Swapping residues in a minibinder for a FeoA-like protein

The starting design is a 79-residue minibinder of strands and helices, with no reliably predicted position on its target, a ferrous iron transporter FeoA-like domain-containing protein from Planctomycetia.

Target sequence: MIAQMPAVQGEETGEMVPLALLRAGQTGRVGEVLGNVELVHRLREMGLYHGATVRMIRPGSPCIIGLDGQRLGFRGDDLARVLVRVPAMAS

Starting binder: WFIKLNDKGPNGTIQVMIMDKNGNIIHEIEERVEKGRPPSKKEVIKVLEKMIRELEKEGYYEIAEDVRVILEIFRKELQ

Backbone model:
Amino acid sequence: MIAQMPAVQGEETGEMVPLALLRAGQTGRVGEVLGNVELVHRLREMGLYHGATVRMIRPGSPCIIGLDGQRLGFRGDDLARVLVRVPAMAS
Amino acid sequence: WFIKLNDKGPNGTIQVMIMDKNGNIIHEIEERVEKGRPPSKKEVIKVLEKMIRELEKEGYYEIAEDVRVILEIFRKELQ
């Protein structure tokens, strides 16, 4: 019975939300990247791989996130394909 | 589309790359600035402005407008 761990726990057990829904300044870890094989591979090459730490810089469309000292911009609908785990809900 | 902006790190290079949803590169700019420090925000803004001009020259007006929004956001981060 460990299929669901506490949502407030750290990086491995946080609630997964679409990356587009993070608030400015909120940090999460990439949990899933959905899409065709080519898109998933490209996103991983850009640093959006499972477990990568991302920070929301500017939510909206286009969205800007921080990743390993880089910044990535997306249109909002593309971010619905990236799910991240957030360890804290308050931000 | 996706935009990659590599503007932090000690190598003194700014890379801005526009890709479509399939991962094909639509346009790319790589500019070398001073080594030994991360690029300044002023330097990043100039590269983004160049990207906008080049996208408009190539007829990618919708993408250029989206980059303009990102540029305005980055200007606010100058603080």

All structures here are modeled, and every effect on binding is an estimate that no experiment has tested. Each candidate applies its swaps to the running best, initially the starting design. Swaps are always in the binder, and the target's residues are identified as such.

Problem: How does F2Y+D7H+I18V compare with the starting design?

Solution: Predicted binding is essentially unchanged, so the starting design stays. The swaps add a hydroxyl in the first strand, remove a loop's negative charge and trim a side chain in the second strand. Neither design docks convincingly, which leaves no contacts to compare.

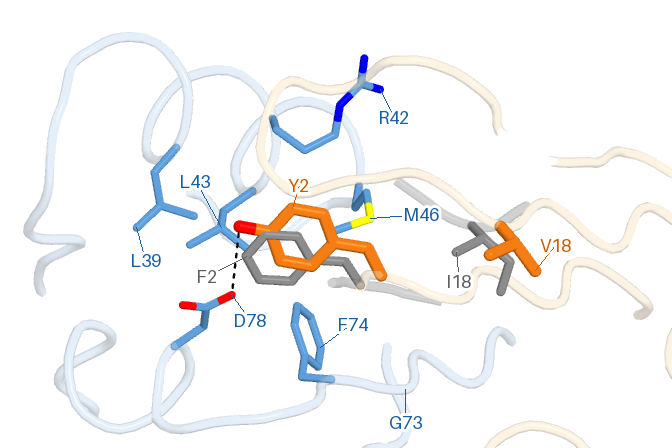
F2Y and I18V with target L39, R42, M46, F74 and D78, showing old side chains in gray, new ones in orange and target residues in blue. Only one of the repeated predictions is pictured each time, with dashes for its possible hydrogen bonds; the text follows the consensus of the predictions, so the two can differ.

Problem: What does K41E+E62K+I70R do?

Solution: This candidate is inferior by the score and is dropped. Two helix charges are reversed, and a hydrophobic residue in the second helix becomes charged. With no dependable placement before or after, contacts cannot explain the loss.

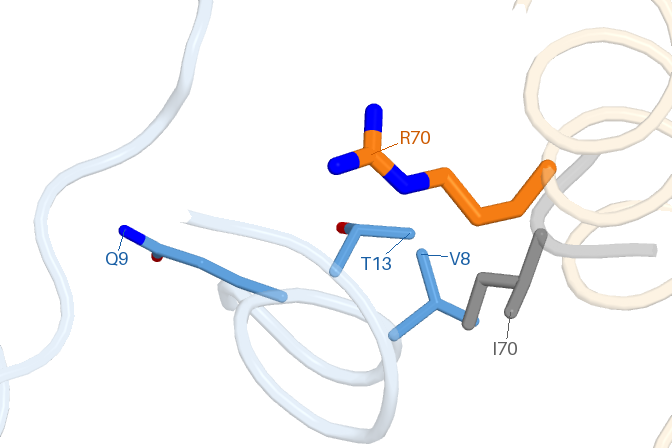
I70R, with the old binder laid onto the new pose, beside target V8, Q9 and T13.

Problem: What follows from L5V+D7H+L78A?

Solution: Predicted binding is improved, and this becomes the running best. The binder now takes a defined position. V5 in its first strand forms a backbone hydrogen bond with target R71, as neighboring strands do in a sheet. H7 grazes target G69 and R71, while A78 makes no lasting contact. D7H brought no gain with its earlier partners, so shrinking one or both leucines may matter.

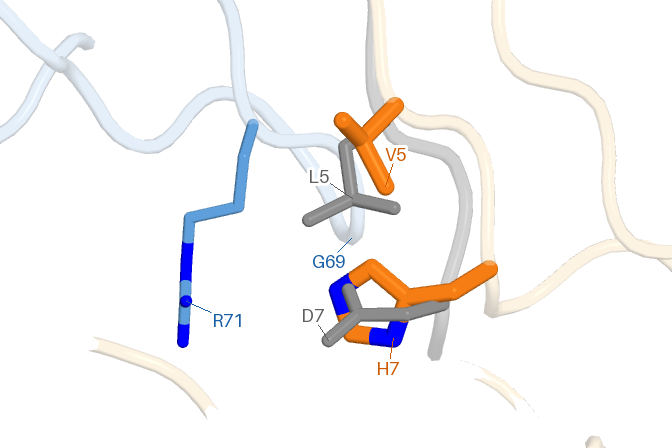
L5V and D7H beside target G69 and R71.

Problem: How does I3L+K21M fare?

Solution: Predicted binding is reduced. I3 pairs its backbone with target G73 and K21 brushes target L39, but the candidate cannot be placed reliably. Leucine offers the same backbone groups, so one possible cause is the loss of isoleucine's beta branching, a fork next to the backbone that favors strands. K21M may also contribute.

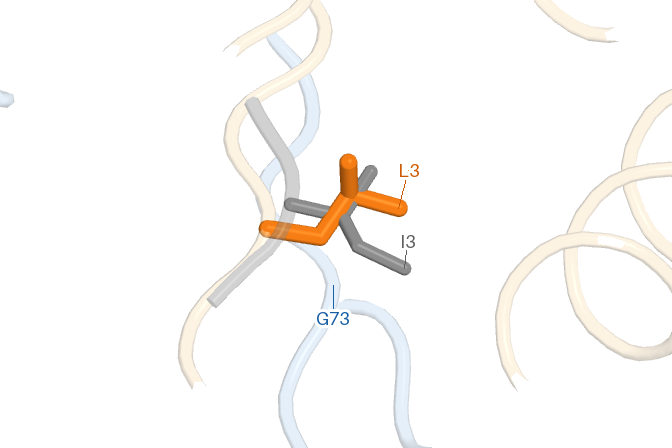
I3L beside target G73.

Problem: What is the effect of K8M+K21R+I70L?

Solution: The candidate is about level by the score and is not kept. M8 rests on target G69 as lysine does, and R21 lightly touches target D78 as well as L39. L70 preserves the packing against target I64, which suggests that this spot accepts a similar hydrophobic side chain.

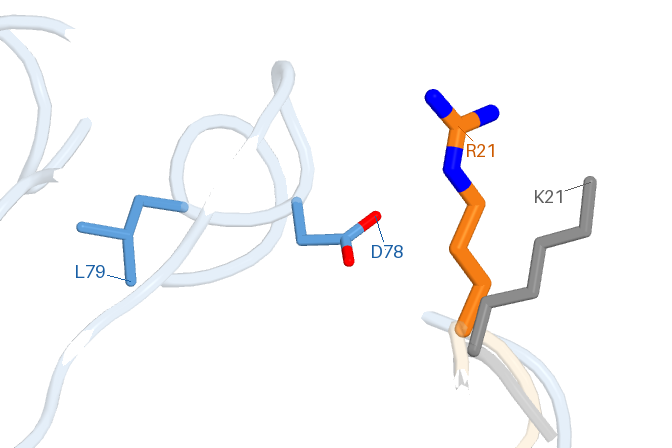
K21R with target D78 and L79.

Problem: Where does I3Q+K21V+N22K stand?

Solution: It is inferior by the score. Docking becomes uncertain, and with it the backbone bond to target G73 and the light touches of K21 and N22 on target L39 and E38. Positions 3 and 21 again change together, so their effects cannot be separated.

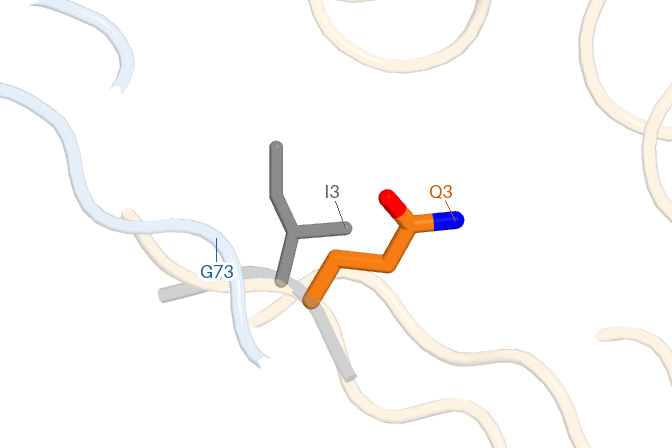
I3Q beside target G73.

Problem: What happens with F2K+N22L+I70N+F74A?

Solution: Predicted binding is sharply reduced, and no clear placement survives. In the running best, F2 lies against target L43, M46 and F74, while binder I70 and F74 cover target I64 and R71, respectively. Putting charged, polar or tiny side chains at these positions probably strips away much of the nonpolar interface.

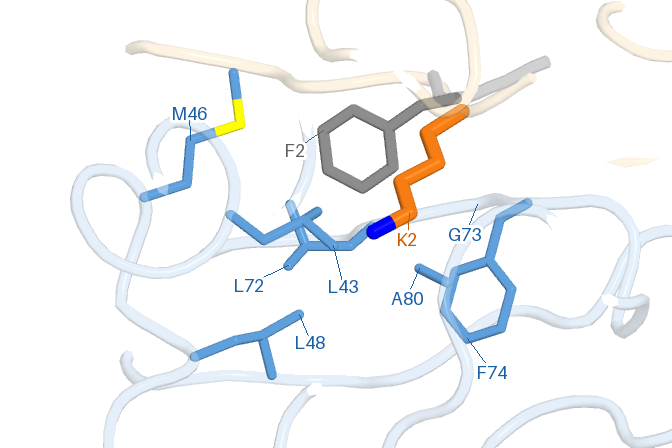
F2K, with the candidate laid onto the earlier design's pose, among target L43, M46, L72 and F74.

Problem: How does I3Q+D66V+V69M compare?

Solution: By the score it is inferior, and its position is unresolved. Binder D66 sits against target P62 and forms a salt bridge with target R75, which valine cannot make. Binder V69 fits among target R58, P62 and I64, where the longer methionine may be awkward. The strand swap is a further suspect.

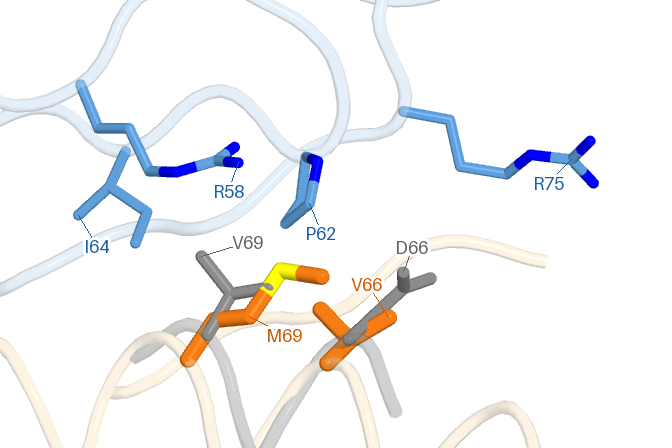
V69M and D66V with target R58, P62, I64 and R75.

Problem: What does F2Y+K8G+N22K do?

Solution: Predicted binding is greatly improved, and all three swaps carry forward. Y2 keeps an aromatic ring on target M46 and F74, trades target L43 for R42 and D78, and hydrogen bonds to that aspartate. G8 replaces packing on target G69 with a backbone hydrogen bond. H7 now also bonds to that backbone and leans on target Q70, while K22 only skims target R42.

Glycine's flexibility plausibly lets the strand pairing extend, while tyrosine adds a polar anchor. Neither is isolated, and F2Y brought no gain in the first candidate, where docking was unsettled.

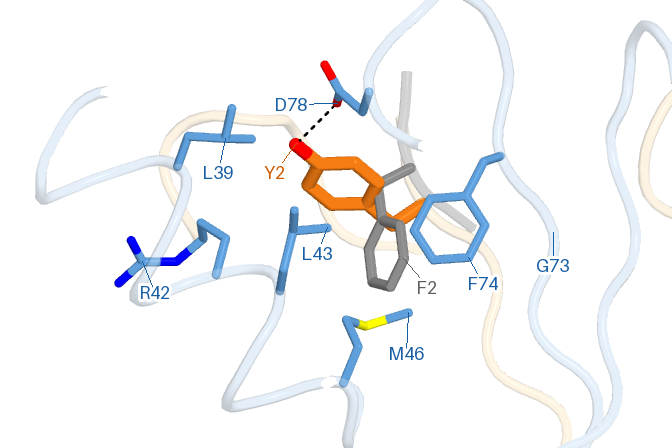
F2Y among target R42, L43, M46, F74 and D78.

Problem: What follows from Y2L+I3Y+K4V+E77D?

Solution: Predicted binding is reduced. L2 contacts target L43 and F74 but gives up the hydrogen bond to target D78. The shorter D77 scarcely reaches target R71, losing the salt bridge that E77 makes. Y3 retains its backbone bond, V4 adds packing on target M46, and new contacts appear with target R42 and R75, but these apparently do not compensate.

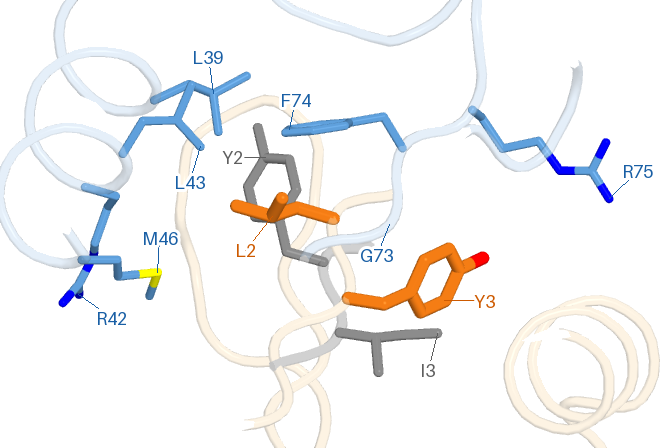
Y2L and I3Y with target R42, L43, M46, G73 and F74.

Problem: How does V5L+F74I fare?

Solution: The pair is inferior by the score. Both new side chains lie against target R71, and L5 keeps its backbone bond there. However, H7 and G8 lose their bonds to target G69, and H7 leaves target Q70. The larger leucine may displace this loop, a cost that new packing of binder I73 on target R58 does not seem to repay.

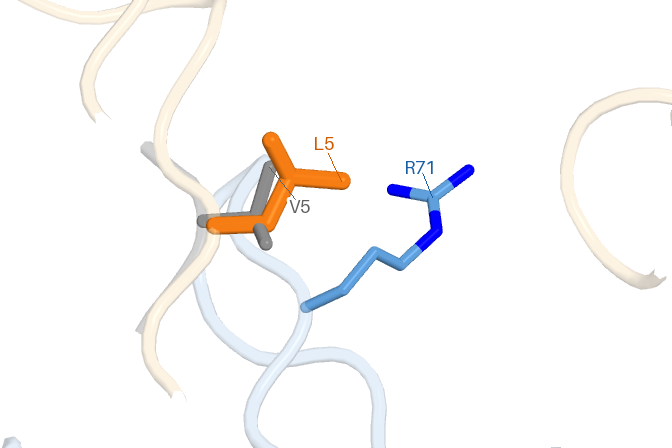
V5L beside target R71.

Problem: What is the effect of G9L+K46R?

Solution: This candidate is superior by the score and becomes the running best. Neither loop position 9 nor helix position 46 has a persistent contact with the target, before or after. The contacts do not explain the gain, though an effect on the binder's own shape is possible.

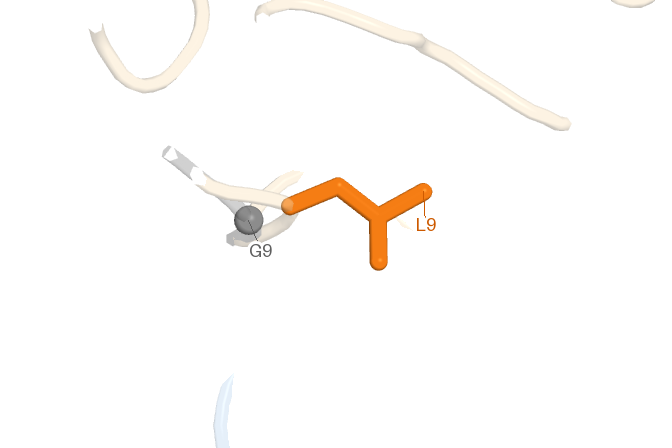
G9L, with no target residue near enough to draw.

Problem: Where does I3T+K21Y+G23W stand?

Solution: It is far inferior by the score, with no trustworthy docking. In the running best, K21 forms a salt bridge with target D78 and a backbone hydrogen bond to target R42, which G23 also grazes. Tyrosine removes the charge, and tryptophan may distort the loop. Threonine is beta branched but more polar than isoleucine, so branching opposite target G73 is not enough to rescue this combination.

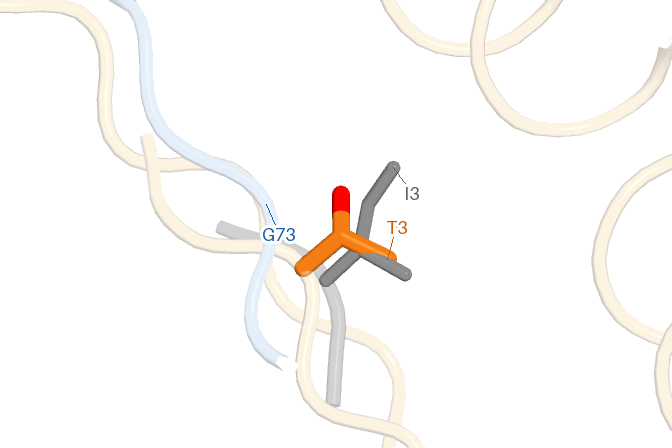
I3T beside target G73.

Problem: What happens with K42R+E72N?

Solution: Predicted binding is about the same, and the running best stays. One swap conserves a positive charge and the other removes a negative one. Neither helix position engages the target steadily in either design, which fits the lack of effect.

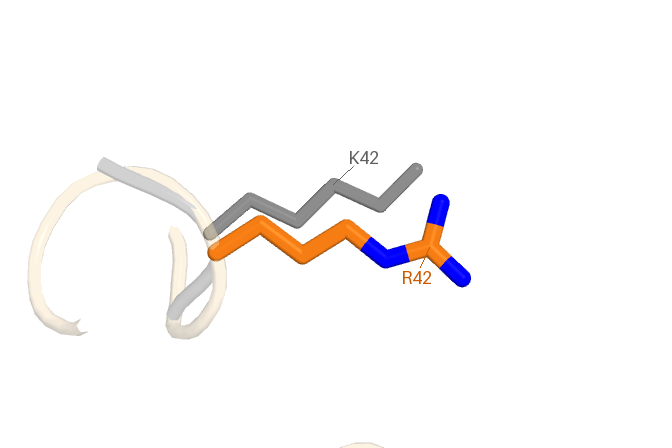
Binder swap K42R, with no target residue in drawing range.

Problem: How does W1Y+I3A compare?

Solution: Predicted binding is greatly reduced. Y1 keeps the packing on target R75 and adds hydrogen bonds to it, A3 still pairs with target G73, and K21 gains packing on target D78. Y2 loses contact with target R42, but that hardly explains so large a drop. Alanine may support the strand poorly, or tryptophan's broad ring may matter more than the added bonds.

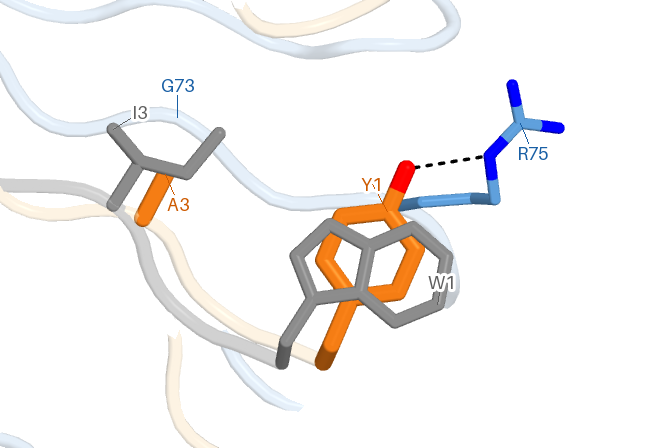
I3A and W1Y with target G73 and R75.

Problem: What does W1Y+H7E+G8R+S40T do?

Solution: The result is inferior by the score. E7 gains a salt bridge with target R71 but stops packing on target G69 and Q70. R8 touches target G69 without glycine's backbone bond, and Y1 exchanges packing on target R75 for a hydrogen bond. T40 makes no steady contact, but neighboring K41 comes close to the like charge of target R71. Looser loop pairing and repulsion may outweigh the new bridge.

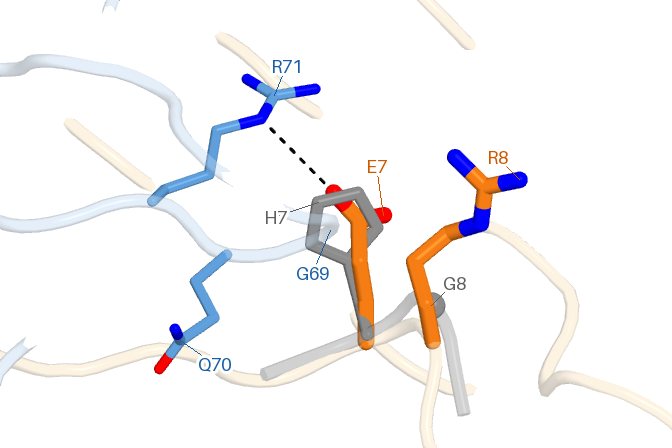
H7E and G8R with target G69, Q70 and R71.

Problem: What follows from M17W+D66E+F74W?

Solution: Predicted binding is steeply reduced, and the binder has no settled position. All three side chains grow at sites that already reach the target: M17 brushes target M46, D66 meets target P62 and R75, and binder F74 rests on target R71. Crowding is a reasonable guess, even though glutamate preserves the charge at position 66.

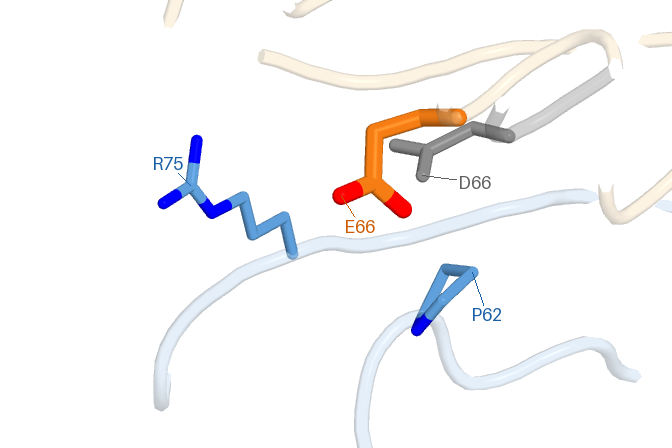
D66E with target P62 and R75.

Problem: How does V16I+M19L+E30R+E58K fare?

Solution: Predicted binding is improved, making this the running best. L19 touches target M46 more lightly than methionine does, and the other positions have no regular target contact. The interface therefore offers no clear explanation. Altered internal packing or a more positive overall charge could contribute.

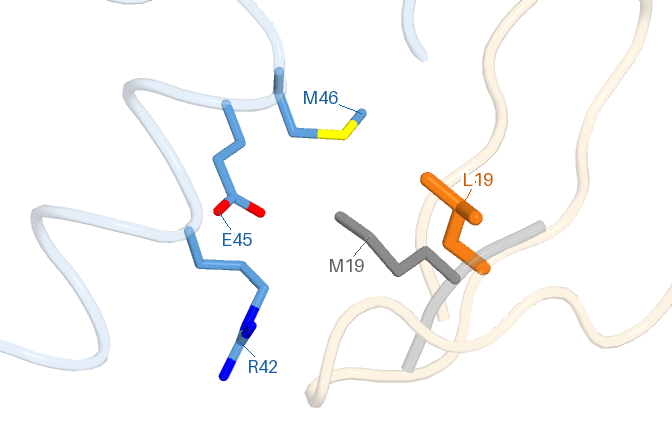
M19L with target R42, E45 and M46.

Problem: What is the effect of I14V+I18V+K76E?

Solution: Predicted binding is effectively unchanged, so the swaps are not kept. The two trimmed strand residues and the reversed helix charge make no sustained target contact before or after. A hydrogen bond appears between binder K4 and target Q70, without an evident net benefit.

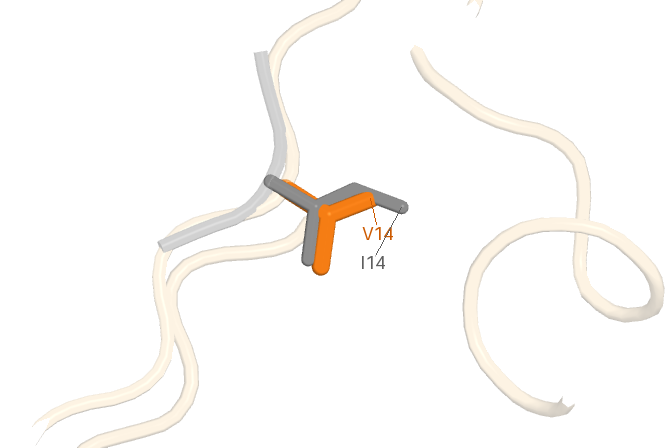
I14V, with no target residue close enough to show.

The overall best design carries F2Y+L5V+D7H+K8G+G9L+V16I+M19L+N22K+E30R+K46R+E58K+L78A. It is far superior to the start by the score, and its interface is predicted with confidence.

Final binder: WYIKVNHGLPNGTIQIMILDKKGNIIHEIRERVEKGRPPSKKEVIRVLEKMIRELEKKGYYEIAEDVRVILEIFRKEAQ

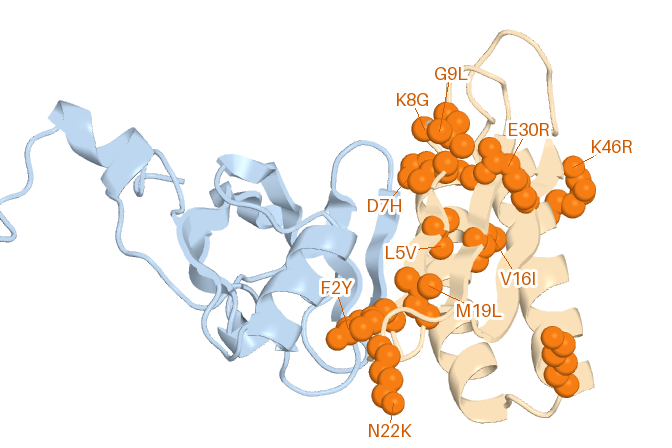
The whole final complex, with the target in pale blue, the binder in pale orange and side chains that differ from the start as orange spheres.

For this target, the predictions favor a binder strand paired along the target's own, with backbone bonds from I3 to target G73, V5 to target R71, and H7 and G8 to target G69. They prefer isoleucine at position 3, compact valine at 5 and glycine at 8. Position 2 suits tyrosine, whose ring covers target R42, M46 and F74 while its hydroxyl can reach target D78. Nearby, they favor tryptophan at 1 against target R75 and a positive side chain at 21 facing target D78.

On the binder's second helix, the favored pattern is a hydrophobic face between two acids. V69, I70 and I73 cover the patch formed by target I57, R58, P62 and I64, and binder F74 lies on target R71. D66 and E77 form salt bridges with target R75 and R71, respectively.

Because the swaps come in groups, the cautions are inferences. The predictions favor leaving I3 in place, avoiding extra bulk at positions 5 and 8, keeping charged or small polar side chains out of positions 2 and 70, and preserving both the size of binder F74 and the length and charge of the two acids.